Scientist: The target is a bacterial glyoxalase/fosfomycin resistance/dioxygenase domain-containing protein, and the binder is a nanobody.

Target sequence: MYLGHFSVSLAVKDIRKSLTFYEALGFEKLDGDVEQNWLILKSGEAKIGLFQGMFEEDLLTFNPSDARALEKALKDKGIEPETGTSGDEGPAHFVLKDPDGRTILVDQF

Starting nanobody: QVQLQESGGGLVQPGSSLRLSCAASGFTFKYYYMHWVRQAPGKGPEWVSIITPRGASTNYATSVKGRFSISRDNPSKTLYLQMNSLRPEDSAVYYCARSPPSAVPRRGRGGINYRGQGTQVTVSS

Predicted starting complex, target first:
Amino acid sequence: MYLGHFSVSLAVKDIRKSLTFYEALGFEKLDGDVEQNWLILKSGEAKIGLFQGMFEEDLLTFNPSDARALEKALKDKGIEPETGTSGDEGPAHFVLKDPDGRTILVDQF
Amino acid sequence: QVQLQESGGGLVQPGSSLRLSCAASGFTFKYYYMHWVRQAPGKGPEWVSIITPRGASTNYATSVKGRFSISRDNPSKTLYLQMNSLRPEDSAVYYCARSPPSAVPRRGRGGINYRGQGTQVTVSS
Repeated sequence: MYLGHFSVSLAVKDIRKSLTFYEALGFEKLDGDVEQNWLILKSGEAKIGLFQGMFEEDLLTFNPSDARALEKALKDKGIEPETGTSGDEGPAHFVLKDPDGRTILVDQF
Repeated sequence: QVQLQESGGGLVQPGSSLRLSCAASGFTFKYYYMHWVRQAPGKGPEWVSIITPRGASTNYATSVKGRFSISRDNPSKTLYLQMNSLRPEDSAVYYCARSPPSAVPRRGRGGINYRGQGTQVTVSS
């Protein structure tokens, strides 16, 4: 089972200040736009997301090729998503909670 | 006024390649997720591919994966679909489409909220 590429989605208070900080650490903009209050940054294999005003907790994020198949496989193992996928094809996501209450977002483009 | 205008379709033989283009205007192209969707006669629409706003990530329907390649050029506000190894079952009207510039992972991206008029692709056996 492969959940896809991992990133951390960070809830930030000031995305411009955060961008300056992570750029000083060597991160570069990969996607998103500061004017839209979200950015995906990358440094080598490290990927992080900056999100201002969209959620209050940091998220563990995975980008699979097929979220619906992963959801089915997890349900077969007795793992029920907090929020499931919808529809039959195209982009999809589901949300898990780990035993310590951390939010895991599985988000297929 | 939002406009998406597809071009590059045509009648080709199986195994051929085509490149579709989509010219966008009336909105900030670089903010949107862009898609290709196709519709064959008598069938519902079928999602084909997606590309993120800056083009860092792409995904494809299983039926076209490995044969089709989506790309975008944000300065020219143009979306592309390179279609290789075409099959008769690829025959359809192809539409470019956008979805809202949703960045909230837990809220997801909104569905497709605008598509163009389409360009016909016919692959004759």

Where do they meet?

Colleague: All structures and effects on binding here are a model's predictions, not measurements. Numbering runs sequentially along each chain, without an antibody scheme. The binder's CDR2 lies against the target's L30, D31, W38 and F109. CDR1 reaches the target loop carrying D33 and Q36, while CDR3 covers a largely hydrophobic patch that includes the target's F51, M54 and F55.

Scientist: In the binder's CDR3, P101 grazes target Q36, and A103 rests on target W38 and F51. Would you expect P101Y with A103L to destabilise the complex?

Colleague: Yes, it is likely destabilised a great deal, so the start remains the running best. No reliable pose emerges. Either larger side chain may crowd the interface.

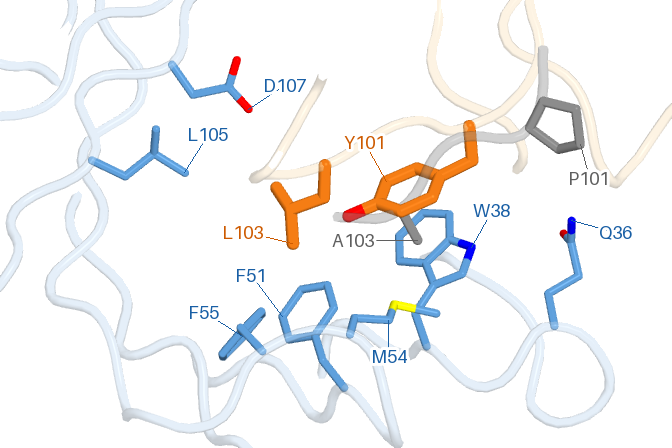
A103L and P101Y overlaid on the earlier pose, with old side chains gray, new ones orange and target residues, including Q36, W38 and F51, blue. Each close-up shows one of several predicted models, with close polar atoms joined by dashes; the text follows the consensus of the predictions, so the two can differ.

Scientist: I50 and S57 in CDR2 both lean on target F109. Is the I50L, S57V variant a poorer binder than the running best?

Colleague: Yes, it is predicted to be far poorer, and its placement is uncertain. Both new residues are hydrophobic, so shape may matter as much as greasiness beside that ring.

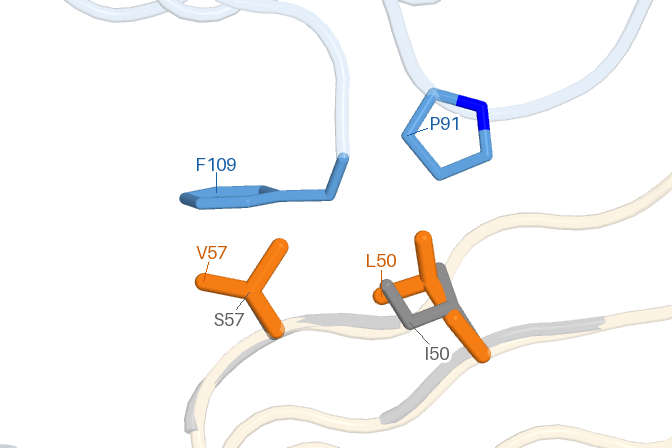
I50L and S57V overlaid on the earlier pose, near target P91 and F109.

Scientist: Binder Y31 contacts target D33 and Q36. Binder N59 hydrogen-bonds to the backbone of target S65 and F109, binder R109 forms a salt bridge with target D107, and both lie against target F109. So if I introduce Y31F, N59Y and R109S, does binding go down?

Colleague: Yes, predicted binding drops sharply, leaving no trustworthy pose. Losing those polar links is a plausible cause, though the substitutions cannot be separated.

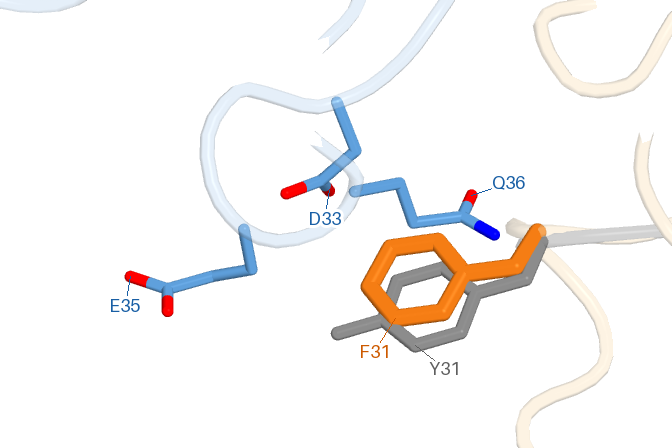
Y31F overlaid on the earlier pose, near target D33, E35 and Q36.

Scientist: Binder H35 brushes target P91, binder T52 hydrogen-bonds to target D31 and touches target F109, and binder V104 meets target M54. Can you tell me whether combining H35L, T52F and V104T improves or worsens binding?

Colleague: It worsens predicted binding greatly, with no settled arrangement. I suspect position 52, where phenylalanine adds bulk and lacks threonine's hydroxyl.

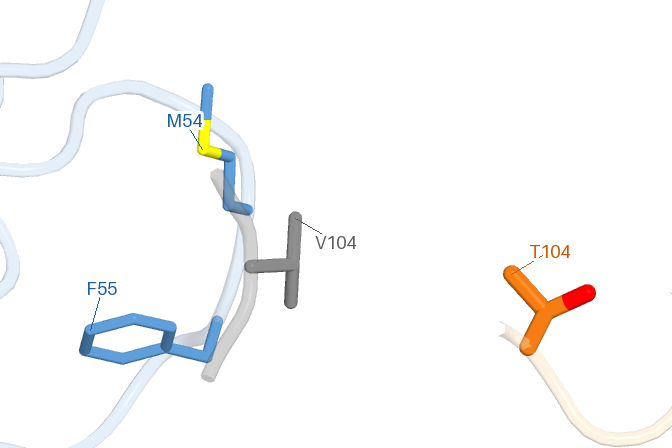
V104T overlaid on the earlier pose, near target M54 and F55.

Scientist: Binder S57 touches target F109, binder V104 target M54, and binder P105 target F55 and L59. Do S57Y, V104F and P105F disrupt association?

Colleague: No, association is predicted to be strongly promoted, and this becomes the running best. Y57 spans target L30 and F109, F104 meets target F51, and F105 makes a backbone hydrogen bond with target H93. The rings probably bury more hydrophobic surface, outweighing the loss of binder R109's contacts and of binder A103's contact with target F51.

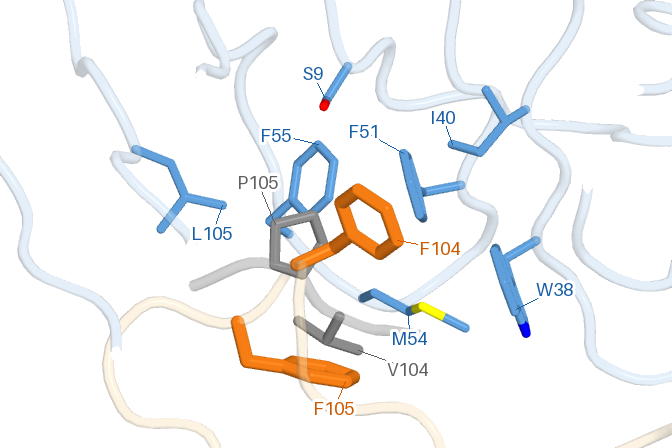
P105F and V104F with target W38, F51, M54 and L105.

Scientist: Binder Y31 now lies along target D33, E35 and Q36. Binder R54 holds target D31 through packing and a backbone hydrogen bond, while binder R106 has no lasting partner. Would Y31W, R54Y and R106S leave it binding any differently?

Colleague: No, essentially no differently in the prediction, so they are not kept. W31 and Y54 retain the old contacts and each hydrogen-bond to target D33. Such bonds may merely replace bonds to water.

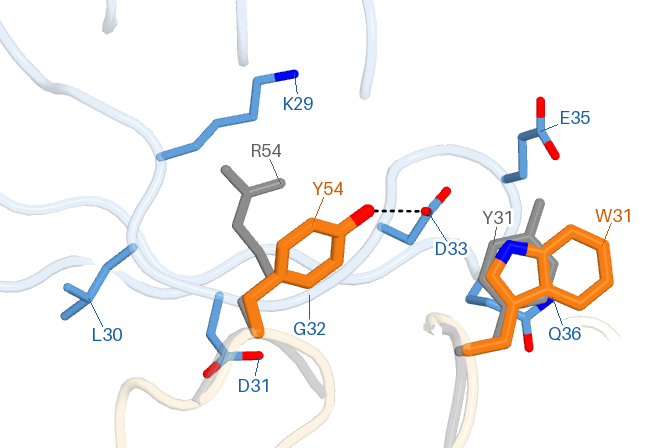
R54Y and Y31W with target D31, G32, D33, E35 and Q36.

Scientist: Y33 in CDR1 sits against target W38 and F109, and R107 in CDR3 skims target H93. Would you expect Y33F with R107G to destabilise the complex?

Colleague: No, it is likely stabilised, and both carry forward. F33 keeps both aromatic partners, G107 makes no persistent contact, and binder N59 settles against target S65. The hydroxyl appears dispensable, and glycine may relax the loop, but either could supply the gain.

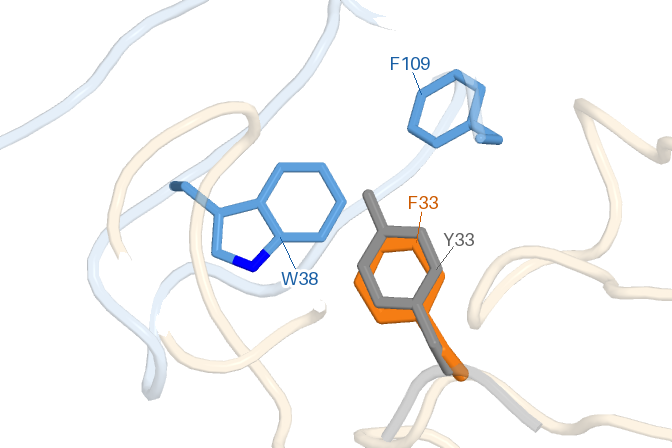
Y33F with target W38 and F109.

Scientist: Binder K30 just reaches target D33, and binder F104 now rests on target L105. Binder A56 fits against target L30 and D31, with a backbone hydrogen bond to the latter. Is the K30D, A56S, F104P variant a poorer binder?

Colleague: Yes, much poorer by prediction. S56 adds a hydrogen bond to target D31 and P104 reaches target F51, F55 and L105, but binder Y57 leaves target L30. That loss, or placing aspartate near an acidic loop, may be responsible.

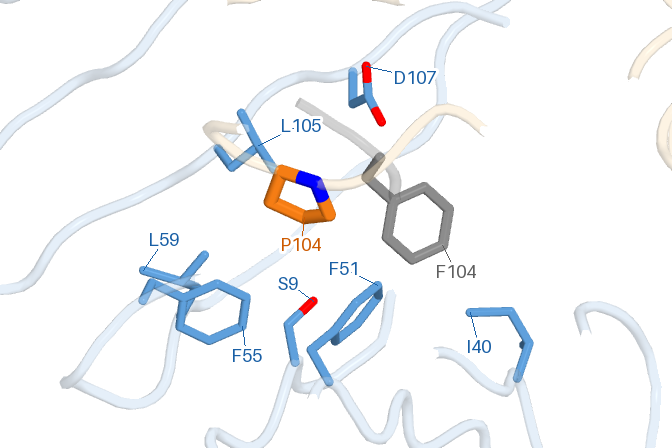
F104P with target F51, F55 and L105.

Scientist: Binder R54 lies on target D31, binder Y57 touches target H5, L30, I40 and F109, and binder R109 is unengaged. If I introduce R54G, Y57S and R109S, does binding go down?

Colleague: Yes, computed binding drops steeply. G54 keeps only the backbone bond, S57 touches only target F109, and binder F33 loses target W38. Serine probably cannot fill the space that tyrosine covers.

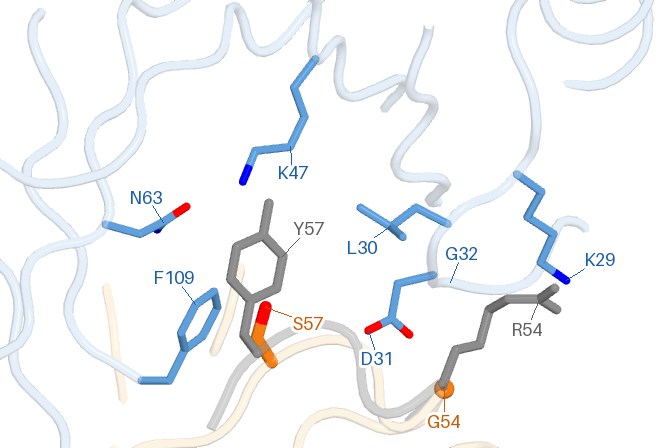
Y57S and R54G with target L30, D31 and F109.

Scientist: In CDR2, I50 meets target F109, P53 target W38, and A56 target L30 and D31. Do I50W, P53L and A56N improve or worsen binding?

Colleague: They are expected to worsen it severely, and the nanobody finds no convincing position. All three are larger, so they may overfill a closely fitted surface.

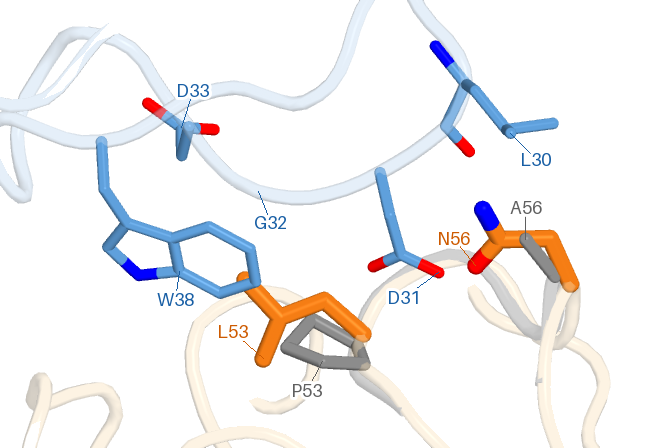
P53L and A56N overlaid on the earlier pose, near target L30, D31 and W38.

Scientist: Binder T52 bonds to target D31, binder P53 sits on target W38, and binder N59 bonds to the backbone of target S65 and F109. Do T52H, P53A and N59Y disrupt association?

Colleague: Yes, modelled association is badly disrupted, and the new contacts are uncertain. Bulky rings at 52 and 59 probably cannot reproduce the smaller residues' hydrogen bonds.

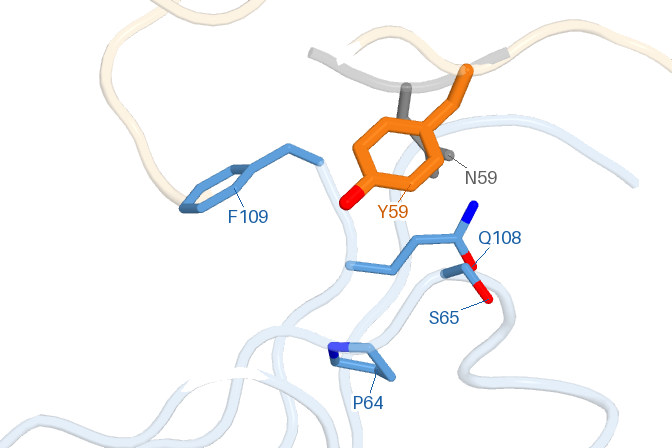
N59Y with target P64, S65, Q108 and F109.

Scientist: Binder F33 contacts target W38 and F109, binder F104 contacts target L105, and binder R109 remains free. Would F33T, F104Y and R109K leave it binding any differently?

Colleague: Yes, it is predicted to bind more weakly. T33 loses both partners, Y104 moves onto them, and K109 grazes target H93. That suggests a ring supplied by CDR3 does not replace the one at 33.

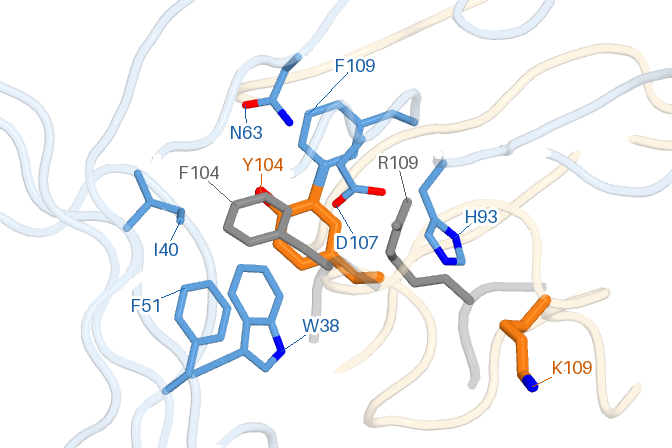
F104Y and R109K with target W38, H93 and F109.

Scientist: Binder P53 rests on target W38, binder Y57 on the patch around target L30 and F109, and binder F105 on target H93. Would you expect P53H, Y57I and F105N to destabilise the complex?

Colleague: Yes, it is likely heavily destabilised, with no dependable pose to inspect. Removing a rigid proline and two aromatic rings may cost both loop shape and packing.

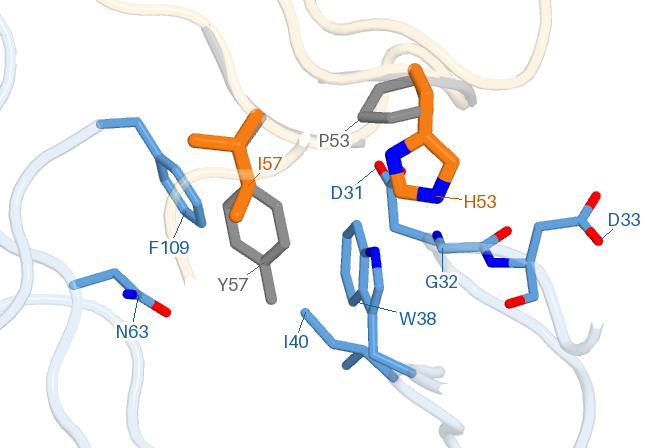
Y57I and P53H overlaid on the earlier pose, near target W38, I40 and F109.

Scientist: In CDR3, F105 touches target H93, while R106 and N113 have no regular partners. Is the F105P, R106L, N113D variant a poorer binder than the running best?

Colleague: No, it is a better binder in the prediction and becomes the running best. P105, the starting residue, now lies against target L105, which binder L106 also brushes. D113 stays unengaged. These modest contacts explain little, though loop shape or reduced positive charge might contribute.

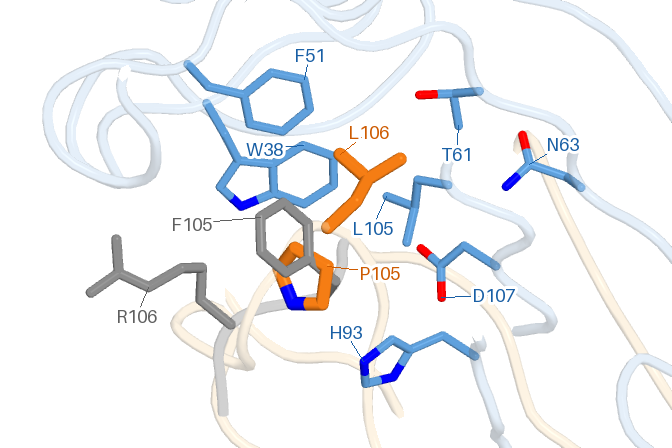
F105P and R106L with target H93, L105 and D107.

Scientist: Binder P53 still meets target W38, and binder F104 now meets target M54. So if I introduce P53Y and F104A, does binding go down?

Colleague: Yes, it is predicted to drop a long way. Y53 spreads over target G32, D33, Q36 and W38, but A104 only skims target F51 and D107. Binder Y31 loses target E35, and binder P101 loses target Q36. Tyrosine may displace its neighbours while alanine gives up hydrophobic contact.

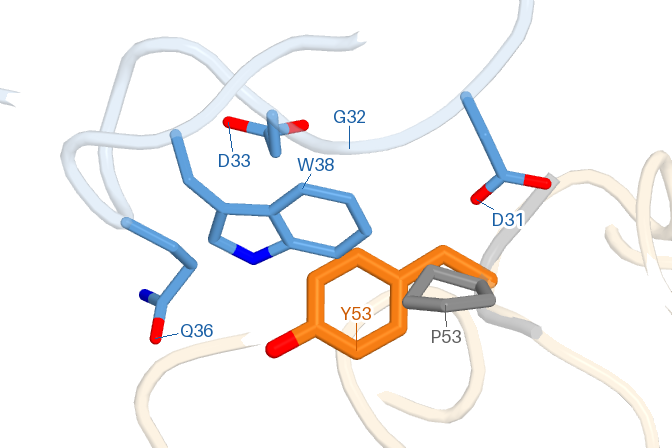
P53Y with target D31, G32, D33, Q36 and W38.

Scientist: In CDR3, P101 touches target Q36, P105 touches target L105, and R109 grazes target P91. Can you tell me whether P101T, P105A and R109Y improve or worsen binding?

Colleague: They worsen computed binding. T101 hydrogen-bonds to target W38 and Y109 rests on target P91, but A105 disengages and binder F104 loses target M54. The prolines may help hold CDR3 in a useful shape.

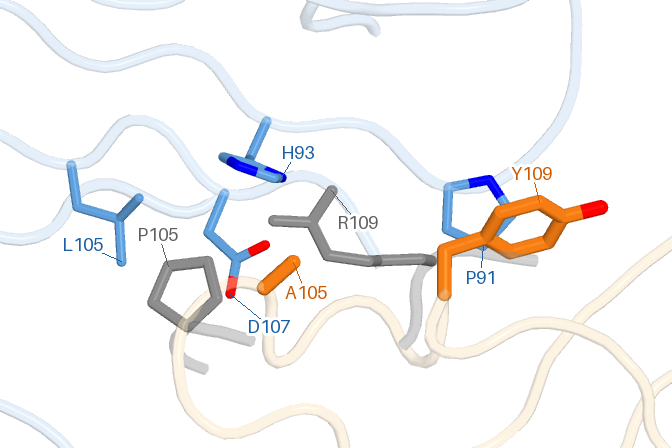
R109Y and P105A with target P91, H93, L105 and D107.

Scientist: Binder K30 lightly contacts target D33, and binder N59 bonds to the backbone of target S65 and F109. Does K30R with N59D disrupt association?

Colleague: Yes, severely, according to the prediction. R30 gains a salt bridge with target D33, and D59 bonds to target S65, but both backbone bonds go. Framework W47 also loses target E89 and G90. Aspartate lacks asparagine's hydrogen-bond donor and adds a negative charge, which may unseat this edge.

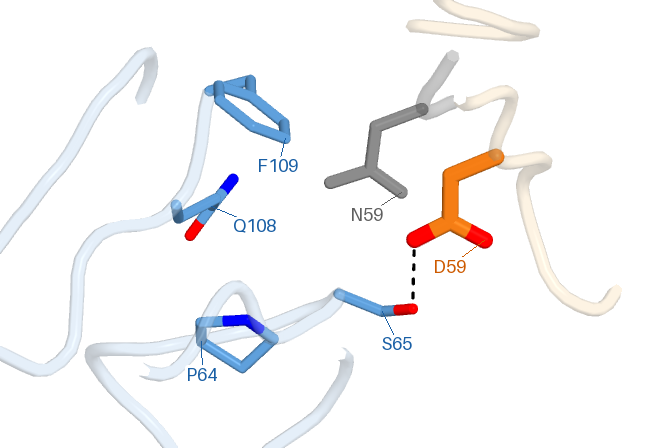
N59D with target P64, S65, Q108 and F109.

Scientist: Binder P53 sits on target W38, binder A56 tucks against target L30 and D31, and binder G107 has no stable contact. Would P53K, A56D and G107F leave it binding any differently?

Colleague: Yes, far more weakly as modelled, with no credible pose. Aspartate could repel target D31, and lysine may fit poorly against target W38.

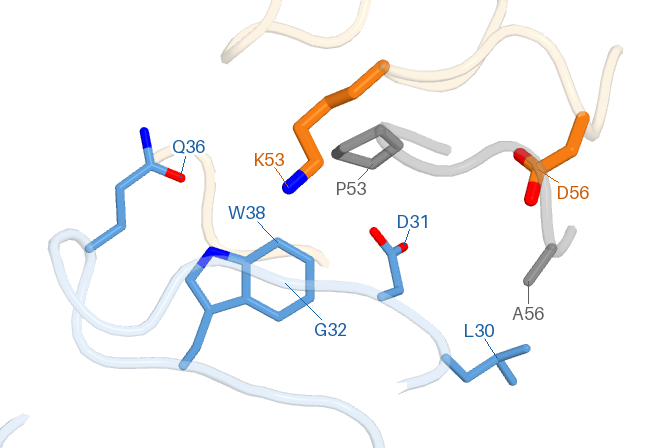
P53K and A56D with target L30, D31 and W38.

Scientist: Binder R54 lies along target K29 and D31, binder F104 meets target M54, and binder L106 brushes target L105. Would you expect R54G, F104P and L106G to destabilise the complex?

Colleague: Yes, it is likely destabilised. Binder G54 and G55 make backbone bonds with target D31, P104 shifts to target L105 and D107, and G106 just reaches target H93. Lost side-chain packing and looser loops are plausible causes.

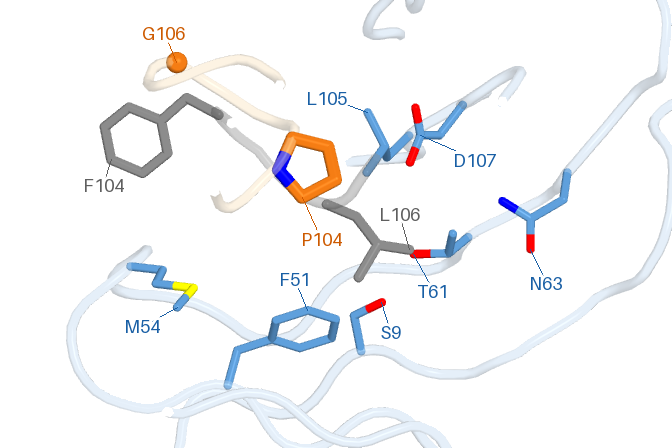
F104P and L106G with target M54, L105 and D107.

Scientist: Which design comes out best overall?

Colleague: The one carrying Y33F, S57Y, V104F, R106L, R107G and N113D. It is predicted to bind far better than the start, with a confidently modelled interface.

Its sequence: QVQLQESGGGLVQPGSSLRLSCAASGFTFKYYFMHWVRQAPGKGPEWVSIITPRGAYTNYATSVKGRFSISRDNPSKTLYLQMNSLRPEDSAVYYCARSPPSAFPLGGRGGIDYRGQGTQVTVSS

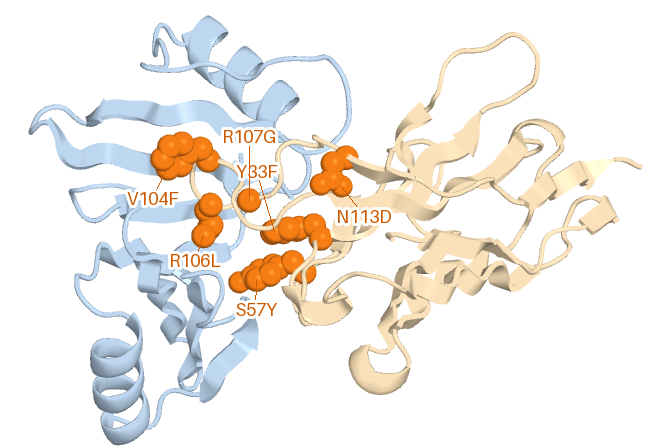
The whole final complex, with the target pale blue, the binder pale orange and side chains that differ from the start as orange spheres.

Scientist: What does this target want from a binder?

Colleague: The predictions favor hydrophobic cover for the target's L30, I40, W38 and F109, supplied by aromatic rings at binder positions 33 and 57 alongside I50 and P53. They also favor compact CDR2 residues with well-placed hydrogen bonds: binder T52 and the backbone at 54 and 56 hold target D31, while the neutral amide of binder N59 holds the backbone of target S65 and F109. At the edges, binder W47 covers target E89 to P91, and binder positions 31 and 54 tolerate a pair of large aromatic replacements.

In CDR3, they favor prolines at 101 and 105, phenylalanine at 104 against target M54, and fewer arginines. They disfavor designs that enlarge binder positions 50, 52, 53 or 56, put acids at 30, 56 or 59, or strip the rings from 33, 57 or 104. Because every design changes several residues, these preferences for single positions remain inferences. Extra hydrogen bonds or salt bridges bring no predicted gain in designs that give up the central contacts.